The target is the addiction module toxin RelE from Legionellales: MDTLFIKTTPAFDRVAKKLFTTDVLEELYDYLSEHPEKGDIIAGTGGVRKLRWKTGRNNKGKSGGVRVLYHYSKDILIILITAYSKTDKENITQAERNELKQLMPNLIEKYKSEL

The starting design is a 63-residue minibinder: EIPEIDPDKPGGLSAEDQLYLLAFRMQYMPGLSDEEYNKYTETEEGKKKLIKKYNEYVKKEKQ

A model of the two together, with the target as the first chain:
Amino acid sequence: MDTLFIKTTPAFDRVAKKLFTTDVLEELYDYLSEHPEKGDIIAGTGGVRKLRWKTGRNNKGKSGGVRVLYHYSKDILIILITAYSKTDKENITQAERNELKQLMPNLIEKYKSEL
Amino acid sequence: EIPEIDPDKPGGLSAEDQLYLLAFRMQYMPGLSDEEYNKYTETEEGKKKLIKKYNEYVKKEKQ
């Protein structure tokens, strides 16, 4: 009886309200529960994954949607860290990757302790 | 709802505080070079300036 927990940070919750319709956000959670390894690991972040996702908002052929940043501890936990629209941000910079790498062990420990 | 951050709290910034600041920078300050970014994270003056900008943003969203 394996239970995979999905947790969101308050930072993720705030941006998700701006980036996704409710239906699309629910689809994201369902997708990750079934395909937690689908996102590509971002080099230099200590294992943060990036997943492309749709917004569900009116997108008349505009930009490539949203990027969702998350962590996956195998068979235990998904942490949705934050997200961004490609219209607002092109790529994750080296400085941002470095900061994620420093943050992630403490963040993972915190959310695991709340299981 | 995201919290304001106390720039003078004992023990410094928690991992969650750092995440709030990172998400804020990614969304509202996306054009920073790595050198400009590191000034906000590596110096006490830069951290306090960043926290002030973040707190102003949080206050505006509550209104």

The binder's first helix lies across the target's Pro10, strand residues Ile81 and Tyr84, and a helical stretch from Glu96 to Lys110. Its second helix meets the target's Ala95 and Glu99, and its third reaches Arg14 and Lys18. All structures and outcomes here are computed rather than measured, and real binding may differ. Mutations are always in the binder, and each round builds on the current lead, initially the starting design.

## Round 1: positions 22 and 23

Leu22→Phe with Ala23→Gly gives a binder predicted to be about as tight as the current lead. Phe22 covers the target's Glu96, Glu99 and Leu100 as leucine does, suggesting room for a larger hydrophobic group. Gly23 gives up only marginal contact. Neither mutation is kept.

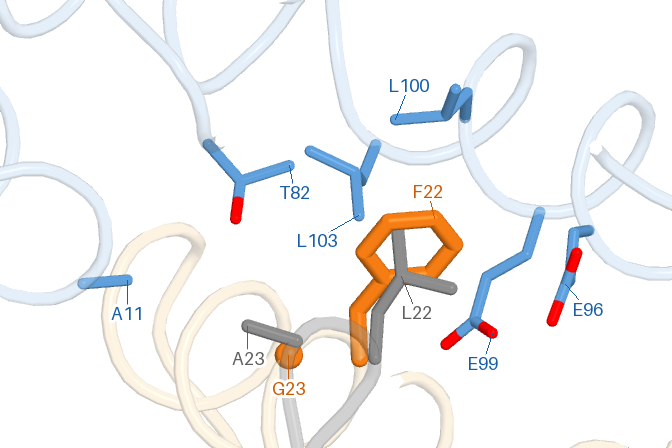
Leu22→Phe and Ala23→Gly near the target's Ala11, Glu99 and Leu100, with old side chains gray, new ones orange and target residues blue. Here and below, any dashes link polar atoms that lie close in one sampled model; some don't hold up in repeat predictions, and the text doesn't count them.

## Round 2: positions 26 and 27

Were the binder to take on Met26→Gln and Gln27→Val, the expected result would be a large loss of binding. No reliable complex emerges. Met26 rests against the target's Tyr84 and Lys89, where a polar amide may fit poorly, though Val27 could also be responsible.

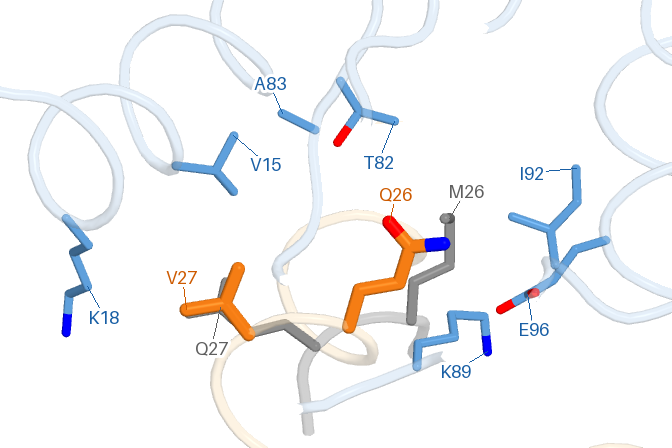
Met26→Gln and Gln27→Val near the target's Val15, Lys18 and Lys89.

## Round 3: position 16

The Glu16→Arg variant is predicted to perform far worse than the current lead. Glu16 forms a salt bridge with the target's Lys110. Arginine puts like charges together, which may explain why the binder's placement becomes uncertain.

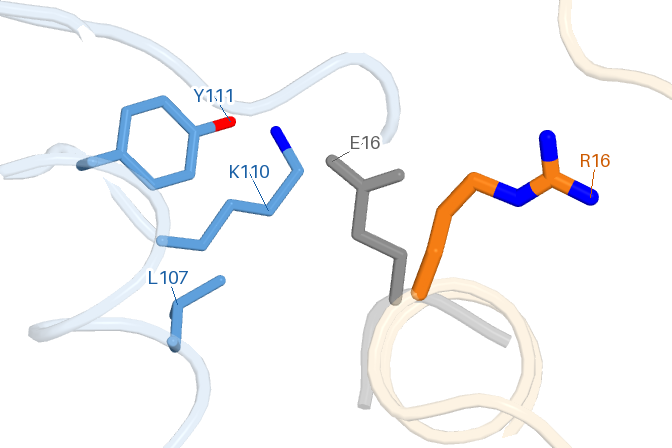
Glu16→Arg near the target's Leu107, Lys110 and Tyr111.

## Round 4: positions 25 and 37

The form carrying Arg25→Ser and Tyr37→Pro fares far worse in prediction, with no dependable docking. Both original residues hold the target's Glu99, Arg25 by a salt bridge and Tyr37 by a hydrogen bond. Proline may also distort the second helix.

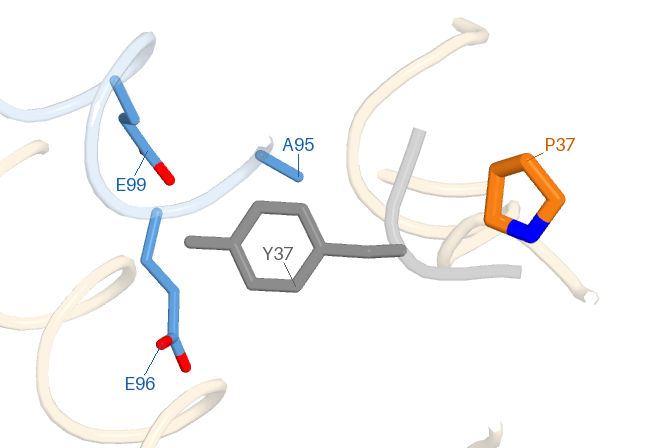
Tyr37→Pro, laid onto the earlier design's pose, near the target's Ala95, Glu96 and Glu99.

## Round 5: positions 26 and 28

With Met26→Ile and Tyr28→Val, modelled binding is about as tight as the current lead's. Ile26 preserves hydrophobic contact with the target's Tyr84 and Lys89. Tyr28's hydrogen bond to the target's Lys18 disappears, while the binder's Arg25 switches from Glu99 to Glu96. The lead stays unchanged.

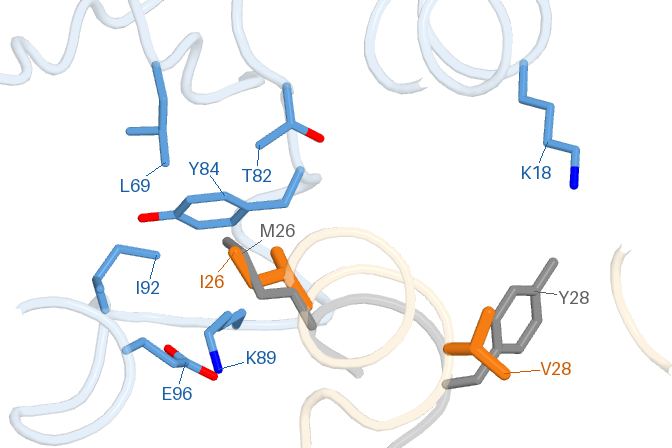
Met26→Ile and Tyr28→Val near the target's Lys18, Tyr84 and Lys89.

## Round 6: positions 19 and 22

Leu19→Ile with Leu22→Ser yields a far looser predicted binder, without a convincing bound arrangement. Leu19 nestles among the target's Thr9, Ile81 and Leu107, and Leu22 covers Leu100. Altered branching at one position and lost hydrophobic bulk at the other could each be costly.

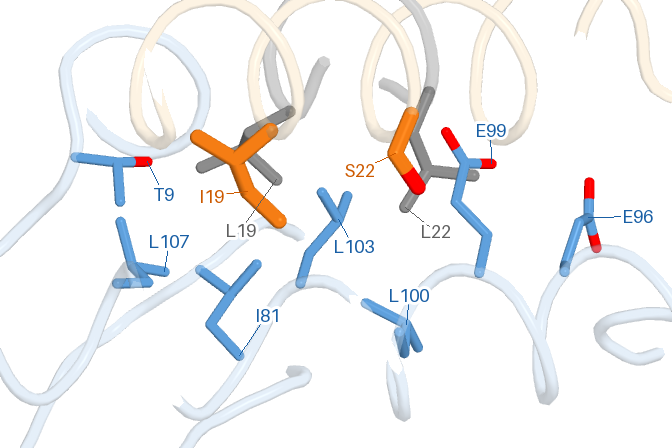
Leu19→Ile and Leu22→Ser near the target's Ile81, Leu100 and Leu107.

## Round 7: position 42

Adopting Glu42→Lys is expected to improve binding, and this variant becomes the current lead. Neither side chain holds steadily to the target, so direct contacts do not explain the gain. Elsewhere, the binder's Met26 trades the target's Tyr84 for Leu69 and Glu96.

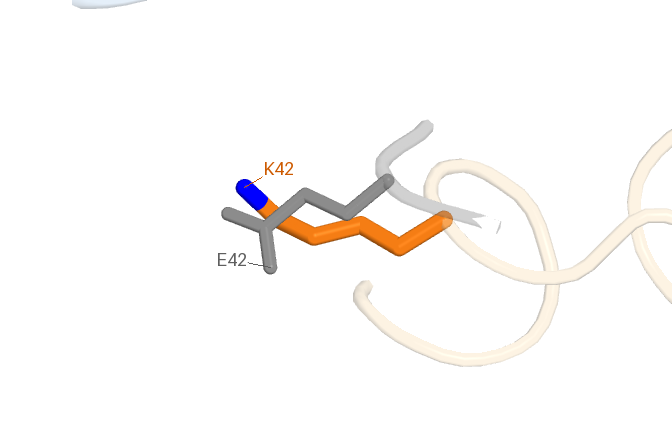
Glu42→Lys, with no target residue close enough to be drawn.

## Round 8: positions 37 and 41

The variant with Tyr37→His and Thr41→Tyr performs far worse in the model. His37 retains a hydrogen bond to the target's Glu99 but loses tyrosine's bond to the Ala95 backbone. Tyr41 adds packing against Glu99, so the shorter ring at 37 or crowding at 41 may be responsible.

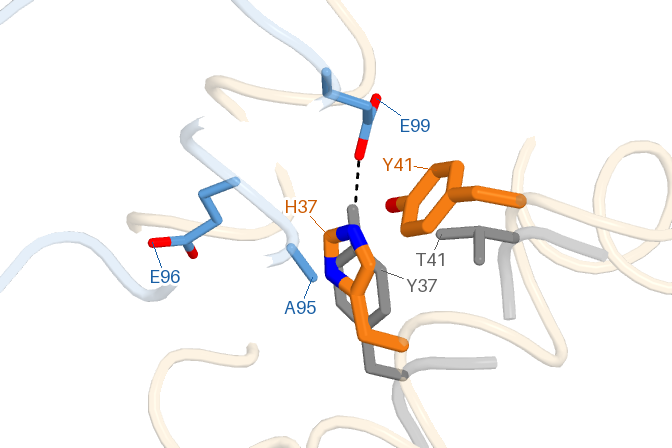
Tyr37→His and Thr41→Tyr near the target's Ala95, Glu96 and Glu99.

## Round 9: position 57

The Tyr57→His form is predicted to perform worse than the current lead. Histidine still touches and hydrogen-bonds to the target's Arg14, although the earlier bond involving the backbone is gone. Tyrosine's larger ring may better complement arginine's flat, charged end.

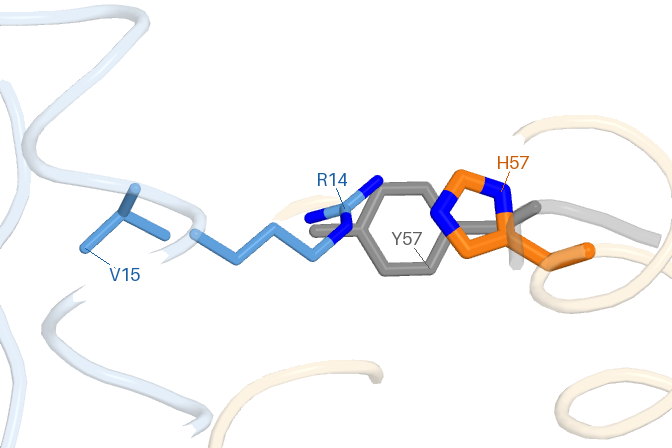
Tyr57→His near the target's Arg14 and Val15.

## Round 10: position 22

With Leu22→Arg, computed binding is far weaker, and the complex is no longer well defined. The target's nearby Glu96 and Glu99 might seem to invite a positive charge, but covering Leu100 with a nonpolar group appears to matter more.

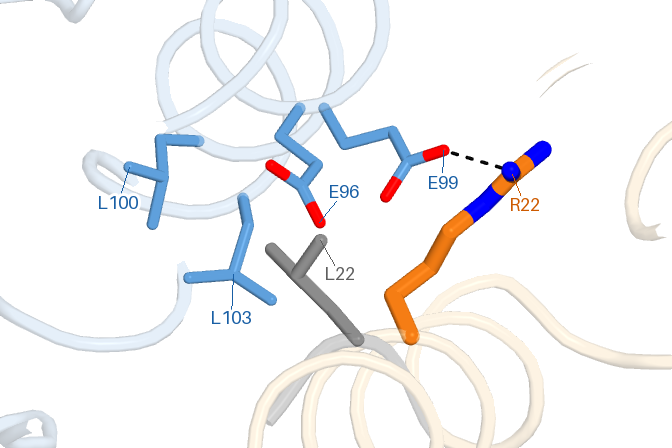
Leu22→Arg near the target's Glu96, Glu99 and Leu100.

## Round 11: positions 16 and 61

Glu16→Arg with Glu61→Ile makes a far looser predicted binder with no settled position. The pair removes salt bridges to the target's Lys110 and Lys18. Since Arg16 is already damaging alone in round 3, the effect of Ile61 remains unknown.

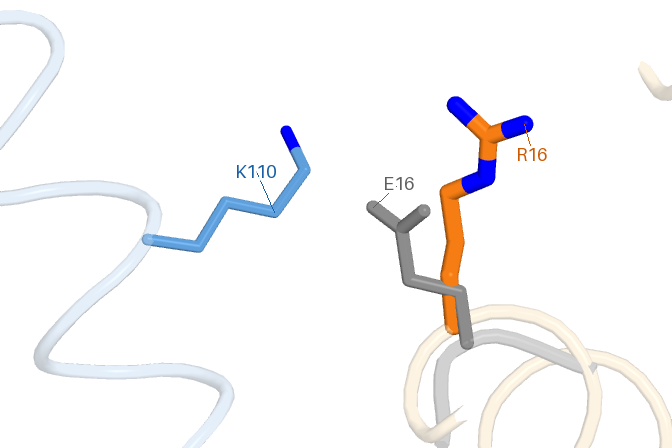
Glu16→Arg beside the target's Lys110.

## Round 12: positions 19 and 25

Introducing Leu19→Asp and Arg25→Val would bring a large predicted loss of binding, leaving the docking uncertain. Aspartate would put a charge against the target's hydrophobic Ile81 and Leu107, while valine cannot pair with Glu99. Either could account for the loss.

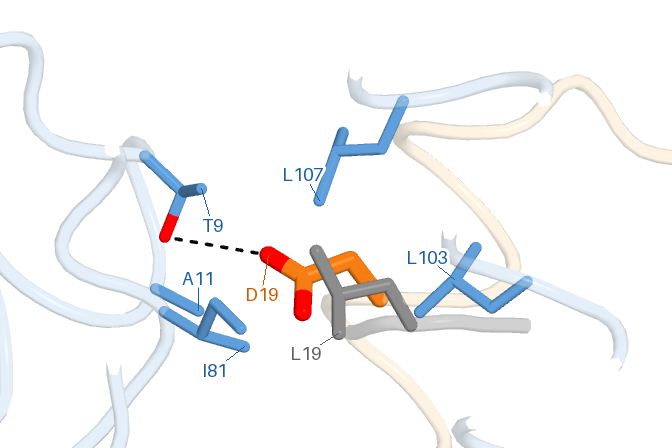
Leu19→Asp near the target's Thr9, Ile81 and Leu107.

## Round 13: positions 22 and 58

The variant combining Leu22→Phe and Val58→Ala is modelled as far worse than the current lead. Phe22 keeps leucine's partners, whereas position 58 loses a backbone hydrogen bond with the target's Arg14. Round 1 points suspicion toward Ala58, but neither mutation is tested alone.

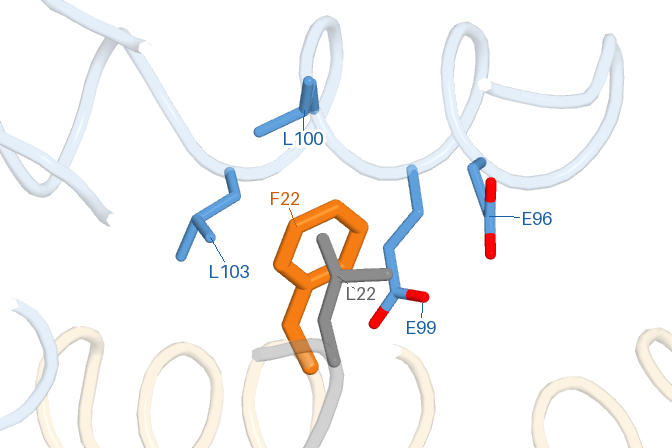
Leu22→Phe near the target's Glu99, Leu100 and Leu103.

## Round 14: positions 20 and 31

The form with Tyr20→Phe and Gly31→Asp performs better in prediction and becomes the current lead. Without the hydroxyl, the ring contacts the target's Ala11 as well as Pro10, a plausible match for this nonpolar patch. Asp31 makes no lasting contact, but the binder's Glu16 gains a hydrogen bond to the target's Tyr111. Credit cannot be divided between the mutations.

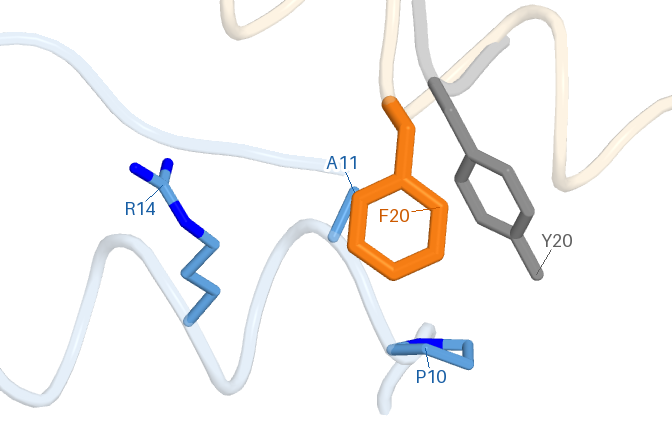
Tyr20→Phe near the target's Pro10, Ala11 and Arg14.

## Round 15: position 41

With Thr41→Ala, the binder is expected to hold less tightly than the current lead. Threonine only grazes the target's Glu99, and alanine loses that touch. So small a contact does not clearly explain the decline.

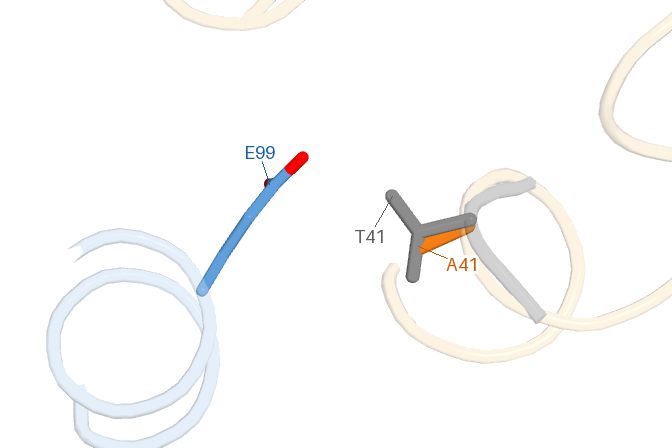
Thr41→Ala beside the target's Glu99.

## Round 16: position 19

Leu19→Pro produces a far looser predicted binder. Proline keeps contact with the target's Leu107 but no longer reaches Thr9 or Ile81. Lacking a backbone amide hydrogen, it probably also disturbs the first helix.

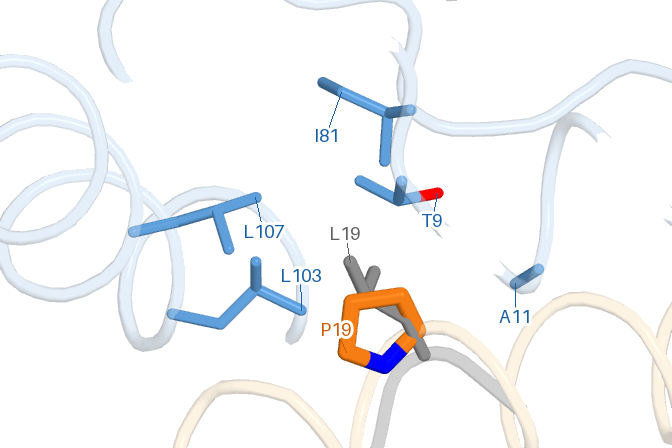
Leu19→Pro near the target's Thr9, Ile81 and Leu107.

## Round 17: positions 20 and 42

Were the binder to take on Phe20→Tyr and Lys42→Glu, predicted binding would weaken. Tyr20 still touches the target's Pro10 and Ala11, but the binder's Leu19 loses the target's Leu107. These reversions leave Asp31 as the only change from the start, suggesting that it cannot sustain the lead's performance alone.

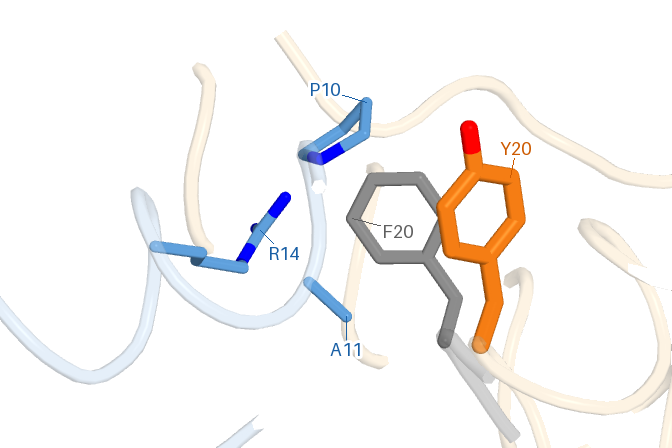
Phe20→Tyr near the target's Pro10, Ala11 and Arg14.

## Round 18: positions 15 and 16

The variant with Ala15→Ile and Glu16→Tyr is predicted to outperform the current lead, and replaces it. Where alanine only brushes the target's Leu103 and Leu107, isoleucine lies against both and reaches Lys110. Tyr16 keeps glutamate's contacts with the target's Pro10 and Lys110 and its hydrogen bond to Tyr111, adding packing against that ring. Broader nonpolar contact plausibly explains the pair's gain.

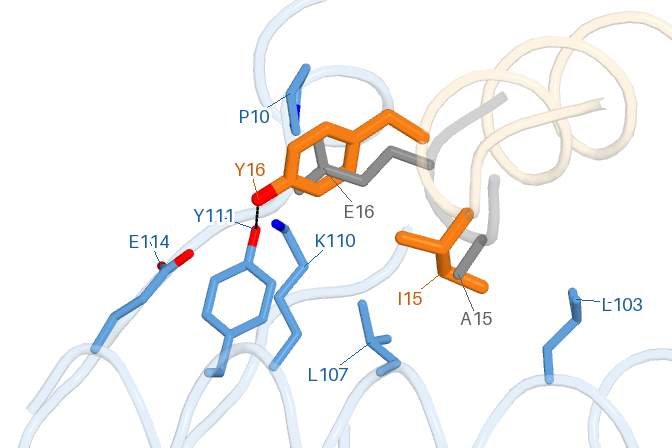
Ala15→Ile and Glu16→Tyr near the target's Leu103, Leu107, Lys110 and Tyr111.

## What the target favors

The best design overall carries Ala15→Ile, Glu16→Tyr, Tyr20→Phe, Gly31→Asp and Glu42→Lys, and is predicted to bind far better than the start.

Its sequence is: EIPEIDPDKPGGLSIYDQLFLLAFRMQYMPDLSDEEYNKYTKTEEGKKKLIKKYNEYVKKEKQ

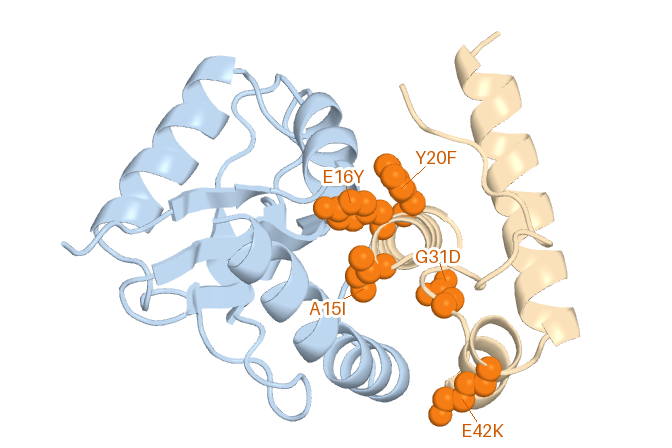
The final complex, with the target pale blue, the binder pale orange and side chains that differ from the start as orange spheres.

The predictions favor a hydrophobic face on the binder's first helix: Ile15 and Leu19 against the target's Leu107, Phe20 against Pro10 and Ala11, and Leu22 against Leu100. Binder position 16 suits tyrosine, at least alongside Ile15, so a negative charge there appears dispensable. Position 26 seems to accept methionine or isoleucine.

Around this face, the favored design holds the target's Glu99 with Arg25 and Tyr37, and its Arg14 and Lys18 with Tyr57 and Glu61. Of these binder residues, only Tyr57 is tested alone. Thr41 and Lys42 are also preferred, despite little or no direct contact.

The clearest things to avoid in the binder, according to the predictions, are arginine at 16 or 22, proline at 19, alanine at 41 and histidine at 57. Paired mutations also caution against polar replacements at 19, 22 and 26, and against shortening Arg25, Tyr37 or Val58.